# A nanobody and its variants against a carrier domain-containing protein

The starting design is a nanobody that sits against a largely helical face of its target, a carrier domain-containing protein.

Target: MNNAEKLKELVLDVLLIDDDQYHVDLNRADVSTWDSLGVVALAVGVHETFDHHMTPDEAVAVQSVRDIVSYLESKGLTFEES

Starting binder: EVQLVESGGGLVQAGGSLRLSCAASGFDGDFLAAGWYRQAPGKQRVVVASISDEDWILYANSVKGRFTISRDNAKNTVYLQMNSLKPEDTAVYYCARLDKIRGRYVRSWGQGTQVTVSS

Computed backbone of the complex, before any changes:
Amino acid sequence: MNNAEKLKELVLDVLLIDDDQYHVDLNRADVSTWDSLGVVALAVGVHETFDHHMTPDEAVAVQSVRDIVSYLESKGLTFEES
Amino acid sequence: EVQLVESGGGLVQAGGSLRLSCAASGFDGDFLAAGWYRQAPGKQRVVVASISDEDWILYANSVKGRFTISRDNAKNTVYLQMNSLKPEDTAVYYCARLDKIRGRYVRSWGQGTQVTVSS
């Protein structure tokens, strides 16, 4: 699986949302399961899936899936855009 | 399948303390995170404390300084120490866990335990 597919599966599993609800601009404010447990769980999932440990400040700053993509790109990962 | 058993709820006077426990059984995977939620009558269920497998902890502002979440890895148990309880803390408290089981993330809920704080 490419990185975008890995991230999608993580988000769907952790946030318990349907495939058709998922998009890269999905915002924490619009997802009831993206509460403080969702925040810590996604950070753990990012660490496990991509081997990059988000600090508490980095994890709390995430407001959308796109913010996770930007974080991972800043760590050197490529998302299927080339 | 993960099963969660909550205990420690009850009736307590304002200013008192309770300790909630959430014991996991049937567990065949890795603990990733847990949270305590509460639902007051007529309100939505909301998270009041959460903890990760690296002991990163978040609290709702309404409980900071009064509630403490913790865990015991050896017992697969998550705790909520509730001090300086107020009548507005009256709710059904639920624990939730996120575990990784056979490569998938699995979220599980307990049945809830009633906490009633009288003035």

Numbering runs sequentially along each chain, without an antibody scheme. All structures and binding effects here, however plausible, are computed rather than measured.

The binder's CDR2 covers target Val39 and Val40, CDR1 touches target Val44, and the framework meets target Asp35 and Leu37. CDR3 forms salt bridges with target Asp13 and Glu48. Each candidate makes one mutation in the incumbent, the best binder so far.

## Tyrosine in place of Gly35

Binder Gly35 only grazes target Leu37. Is tyrosine a predicted gain, loss or neutral change for binding?

Result: A loss. Tyrosine contacts target Leu37 and Val40, but the pose shifts and binder Tyr37 and Val47 lose target Asp35. The ring probably lacks room.

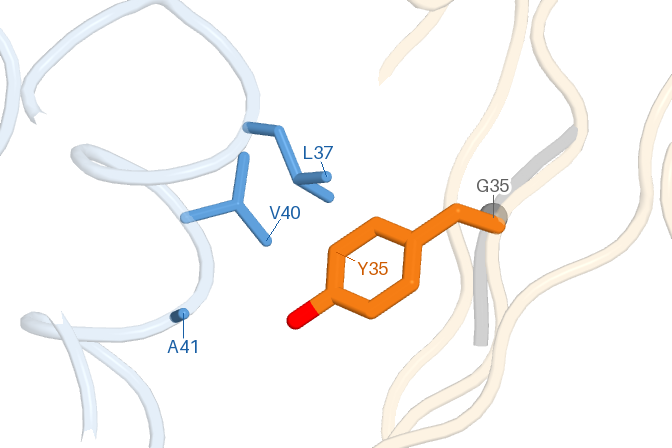
Tyrosine (orange) in place of Gly35 (gray, old binder overlaid on the new pose), with target Leu37, Val40 and Ala41 (blue). The close-ups each come from a single predicted structure, whose polar contacts are dashed; a bond that most other predictions lack is treated as absent in the text.

## Glutamine in place of Lys100

Binder Lys100 forms a salt bridge with target Glu48. Does glutamine make predicted binding tighter or looser than the incumbent's?

Result: Looser. Glutamine hardly reaches that glutamate, and the missing positive charge is the likely cost.

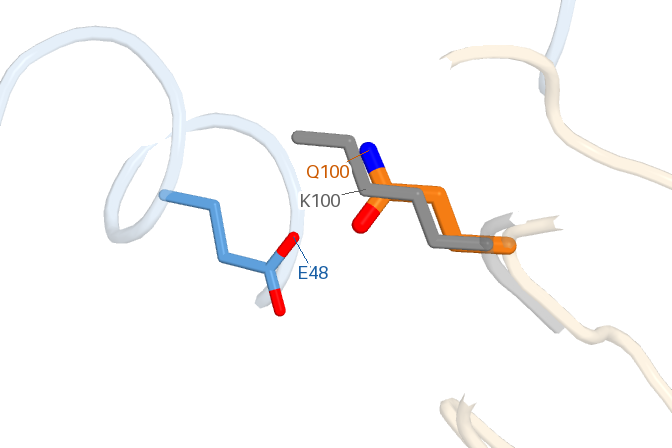
Glutamine in place of Lys100, with target Glu48.

## Arginine in place of Gly35

Binder Gly35 has little contact with target Leu37. True or false: arginine weakens predicted binding.

Result: True, by a wide margin. No reliable pose emerges, so contacts cannot explain it, though a long, charged side chain may not fit here.

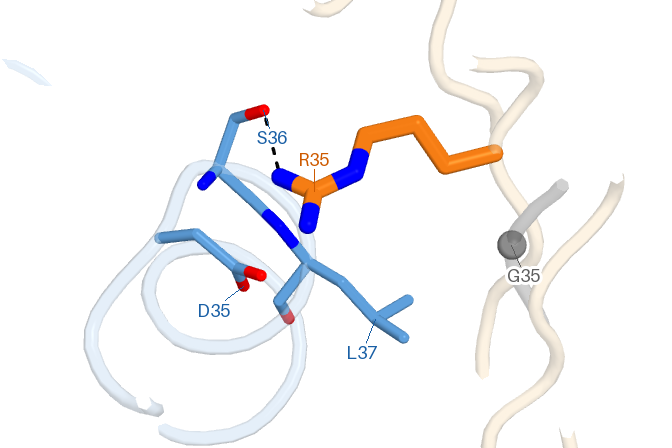
Arginine in place of Gly35, with target Asp35, Ser36 and Leu37.

## Isoleucine in place of Leu98

Binder Leu98 rests against target Ala41. For predicted binding, is isoleucine a gain, a loss or neutral?

Result: A gain, and this candidate becomes the incumbent. Isoleucine contacts target Leu37 instead, and a hydrogen bond from binder Ser50 moves from the backbone of target Ser36 to that of Leu37. Branching nearer the main chain may suit this hydrophobic spot.

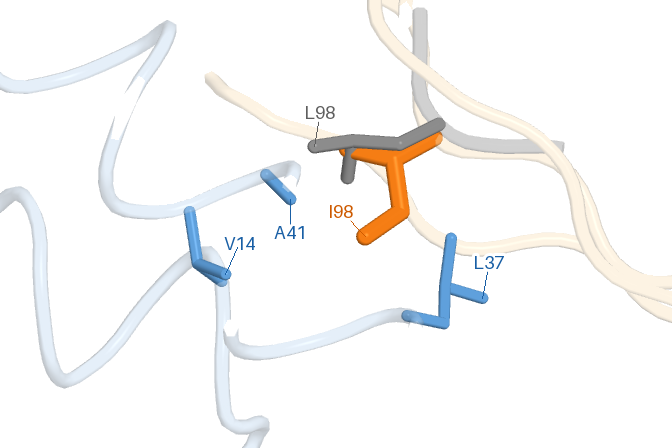
Isoleucine in place of Leu98, with target Val14, Leu37 and Ala41.

## Valine in place of Ala33

Binder Ala33 touches target Ala41. Is the valine candidate expected to bind more tightly or more loosely than the incumbent?

Result: More loosely. Valine adds contact with target Leu37 and Val40, but binder Ser50 loses its hydrogen bond to target Ser36. The added bulk seems to disturb its neighbors.

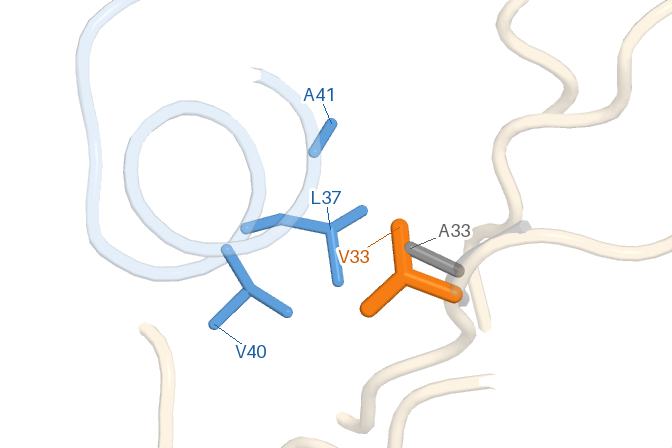
Valine in place of Ala33, with target Leu37, Val40 and Ala41.

## Aspartate in place of Ser52

Binder Ser52 lies against target Val40. True or false: aspartate loosens modelled binding.

Result: True. Aspartate meets target Val40 and Val44, probably poor company for a charge. Hydrogen bonds from binder Glu54 to target His47 and from binder Ser50 to the target's Leu37 backbone disappear.

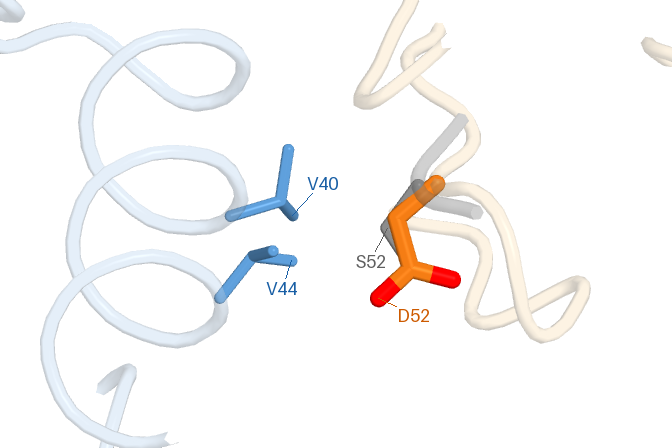
Aspartate in place of Ser52, with target Val40 and Val44.

## Threonine in place of Ala33

Binder Ala33 sets its methyl group against target Ala41. Is threonine a computed binding gain, a loss or neutral?

Result: A loss. Threonine contacts target Leu37 and Val40, and the bond from binder Ser50 to target Ser36 again breaks. The resemblance to valine implicates branched shape more than polarity.

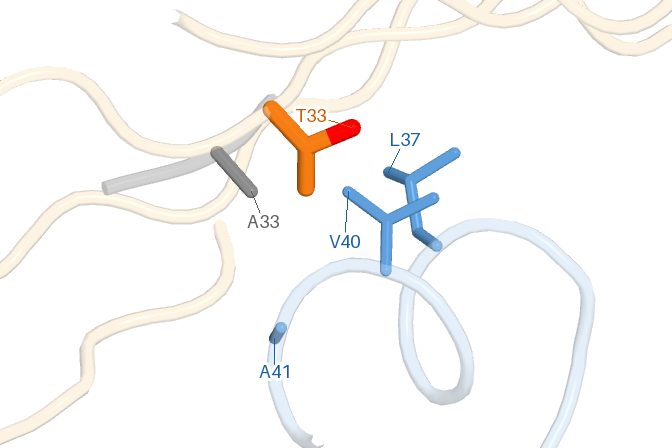
Threonine in place of Ala33, with target Leu37, Val40 and Ala41.

## Asparagine in place of Gly35

Binder Gly35 just brushes target Leu37. With asparagine, is predicted binding tighter or looser?

Result: Far looser. Asparagine hydrogen-bonds to target Ser36 and touches Leu37, but binder Tyr37 stops packing against target Asp35 and Leu37. Even a modest side chain appears to crowd this position.

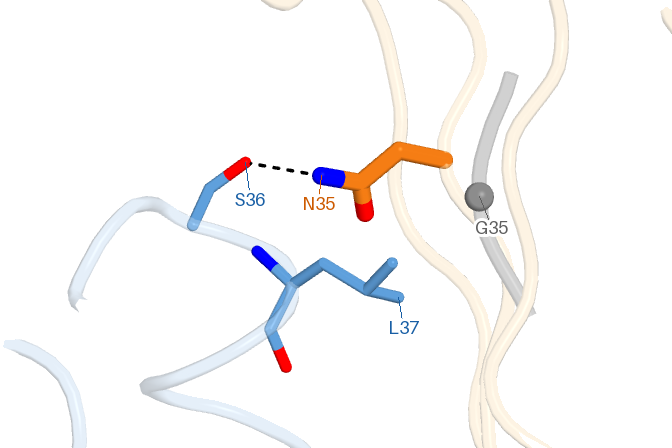
Asparagine in place of Gly35, with target Ser36 and Leu37.

## Isoleucine in place of Ser50

Binder Ser50 hydrogen-bonds to target Ser36 and the Leu37 backbone. True or false: isoleucine lowers predicted affinity.

Result: True. Isoleucine presses against target Ser36, Leu37 and Val40, but that packing apparently cannot replace the hydroxyl's hydrogen bonds.

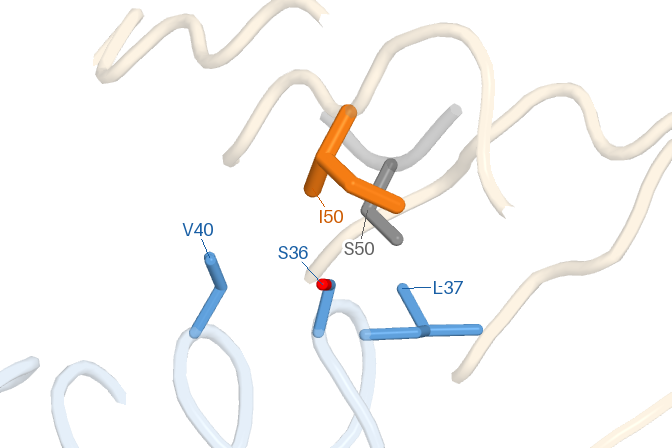
Isoleucine in place of Ser50, with target Ser36, Leu37 and Val40.

## Tryptophan in place of Ala33

Binder Ala33 sits against target Ala41. Which label fits tryptophan's predicted effect on binding: gain, loss or neutral?

Result: A large loss. The ring reaches target Leu37, Val40 and Val44, but the binder shifts and its Tyr37 and Val47 leave target Asp35. Space here looks limited.

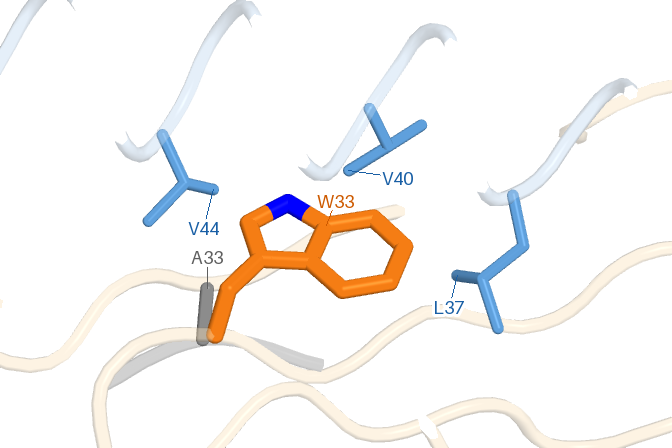
Tryptophan in place of Ala33, old binder overlaid on the new pose, with target Leu37, Val40 and Val44.

## Serine in place of Leu58

Binder Leu58 covers target Ser36, Val39 and Val40. Does serine tighten or loosen modelled binding?

Result: It loosens it. Serine only skims target Ser36, and is presumably too short and polar to cover the valines.

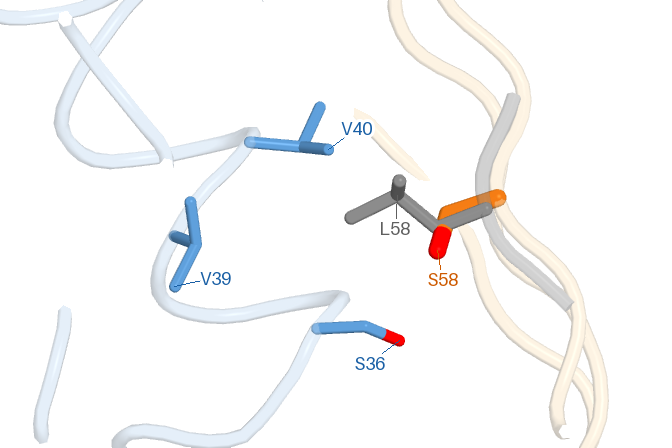
Serine in place of Leu58, with target Ser36, Val39 and Val40.

## Histidine in place of Arg104

Binder Arg104 makes a salt bridge with target Asp13. True or false: the histidine candidate is predicted to bind less tightly.

Result: False; predicted binding is roughly equal, and the incumbent stays. Histidine hydrogen-bonds to the same aspartate, which may compensate.

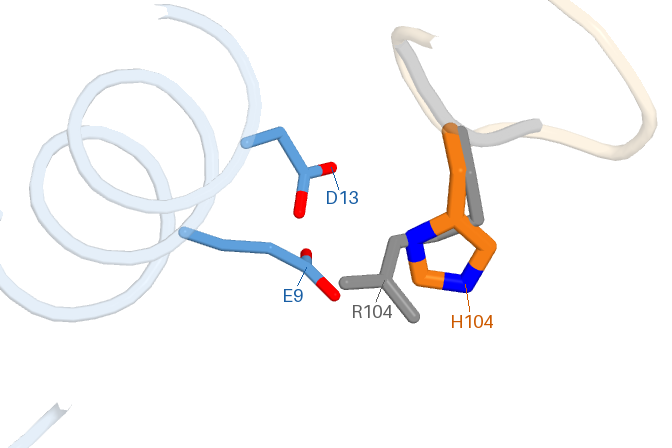
Histidine in place of Arg104, with target Glu9 and Asp13.

## Tyrosine in place of Arg107

Binder Arg107 hydrogen-bonds to the target's Val14 backbone and touches its Leu16. Is tyrosine a gain, a loss or neutral for expected binding?

Result: A loss. The ring lies against both residues but lacks the backbone hydrogen bond, which probably matters more.

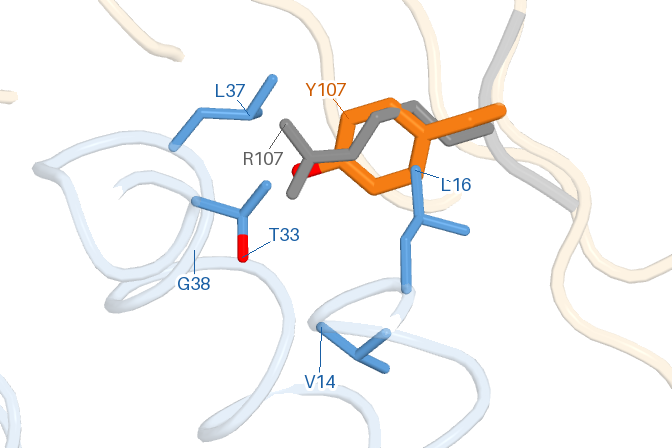
Tyrosine in place of Arg107, with target Val14, Leu16, Thr33, Leu37 and Gly38.

## Valine in place of Leu32

Binder Leu32 leans on target Val44. Is the valine candidate predicted to bind more tightly or more loosely?

Result: More tightly, making it the incumbent. Valine touches both target Ala41 and Val44, and binder Asp53 now reaches the latter too. The shorter side chain may let the helix settle closer.

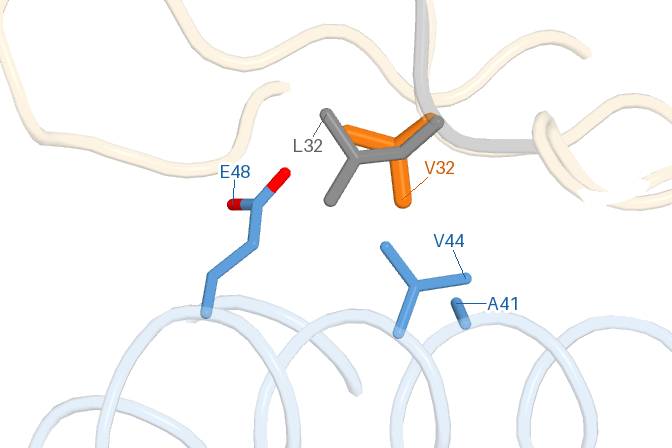
Valine in place of Leu32, with target Ala41, Val44 and Glu48.

## Methionine in place of Trp56

Binder Trp56 spans target Val39, Val40, Ala43, Pro56, Ala59 and Val60. True or false: methionine weakens computed binding.

Result: False; computed binding tightens, and the mutation is carried forward. Methionine keeps that patch except target Val39 and Val60. Binder Leu58 picks up the latter, and binder Glu54 settles against target Val44 and His47 as binder Asp53 loses its contact. A flexible chain may help its neighbors fit.

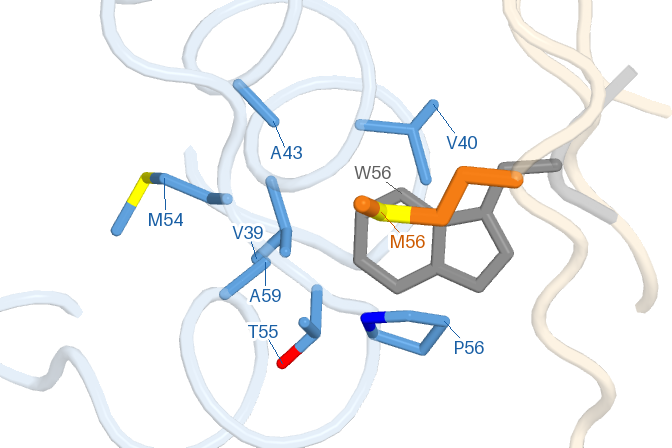
Methionine in place of Trp56, with target Val39, Val40, Ala43, Met54, Thr55, Pro56 and Ala59.

## Threonine in place of Asp28

Binder Asp28 has no lasting contact with the target. Is threonine a predicted gain, loss or neutral change for binding?

Result: About neutral, so the incumbent stays. Threonine also finds no stable partner, probably because this position lies outside the interface.

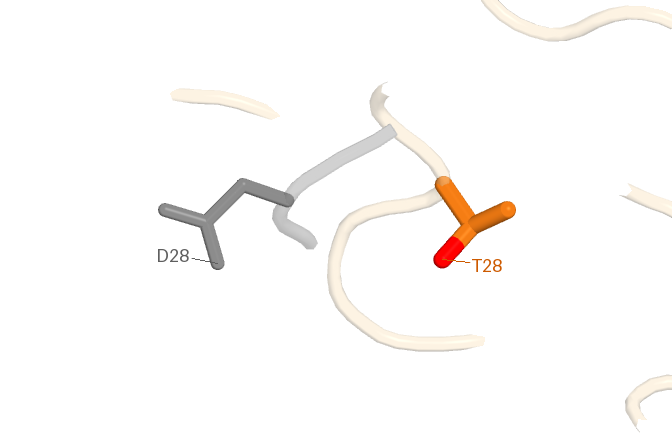
Threonine in place of Asp28, old binder overlaid on the new pose, with no target residue near enough to draw.

## Glutamate in place of Ser50

Binder Ser50 still hydrogen-bonds to target Ser36 and the Leu37 backbone. Does glutamate make predicted binding tighter or looser?

Result: Much looser. Glutamate bonds to target Ser36 and touches Leu37, but the backbone bond goes, and binder Tyr37 and Val47 lose their packing against target Asp35. Crowding and repulsion from that aspartate are plausible causes.

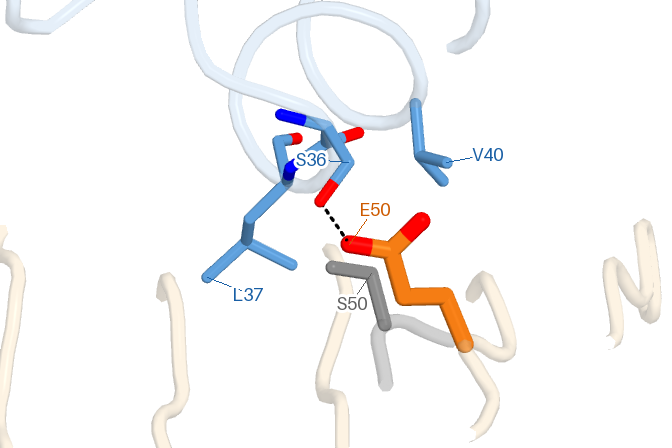
Glutamate in place of Ser50, with target Ser36, Leu37 and Val40.

## The final design and what the target wants

The best candidate has valine in place of Leu32, methionine in place of Trp56 and isoleucine in place of Leu98. Its predicted binding is far better than the starting design's, and its interface is modelled with confidence.

Final binder: EVQLVESGGGLVQAGGSLRLSCAASGFDGDFVAAGWYRQAPGKQRVVVASISDEDMILYANSVKGRFTISRDNAKNTVYLQMNSLKPEDTAVYYCARIDKIRGRYVRSWGQGTQVTVSS

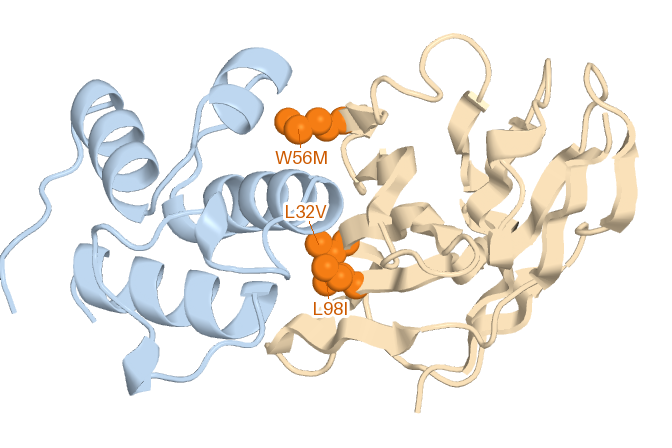
The final complex, with the target pale blue, the binder pale orange and the mutated side chains as orange spheres.

The predictions favor moderately sized hydrophobic side chains over the target's Leu37 to Val44 helix and the neighboring patch: binder Val32, Met56, Leu58 and Ile98. They also favor small residues at binder Ala33, Gly35 and Ser50, where every larger replacement tried fares worse despite new contacts.

Around this core, the favored binder keeps polar links: Ser50 to target Ser36 and Leu37, Lys100 to target Glu48, and Arg107 to the target's Val14 backbone. At binder position 104, either arginine or histidine appears to satisfy target Asp13. Binder Tyr37, Glu54 and Tyr105 also form hydrogen bonds, though no candidate tests them.

The predictions argue against bulk at the small positions, negative charge at binder positions 50 and 52, a short polar residue at 58, and loss of the positive charge at 100.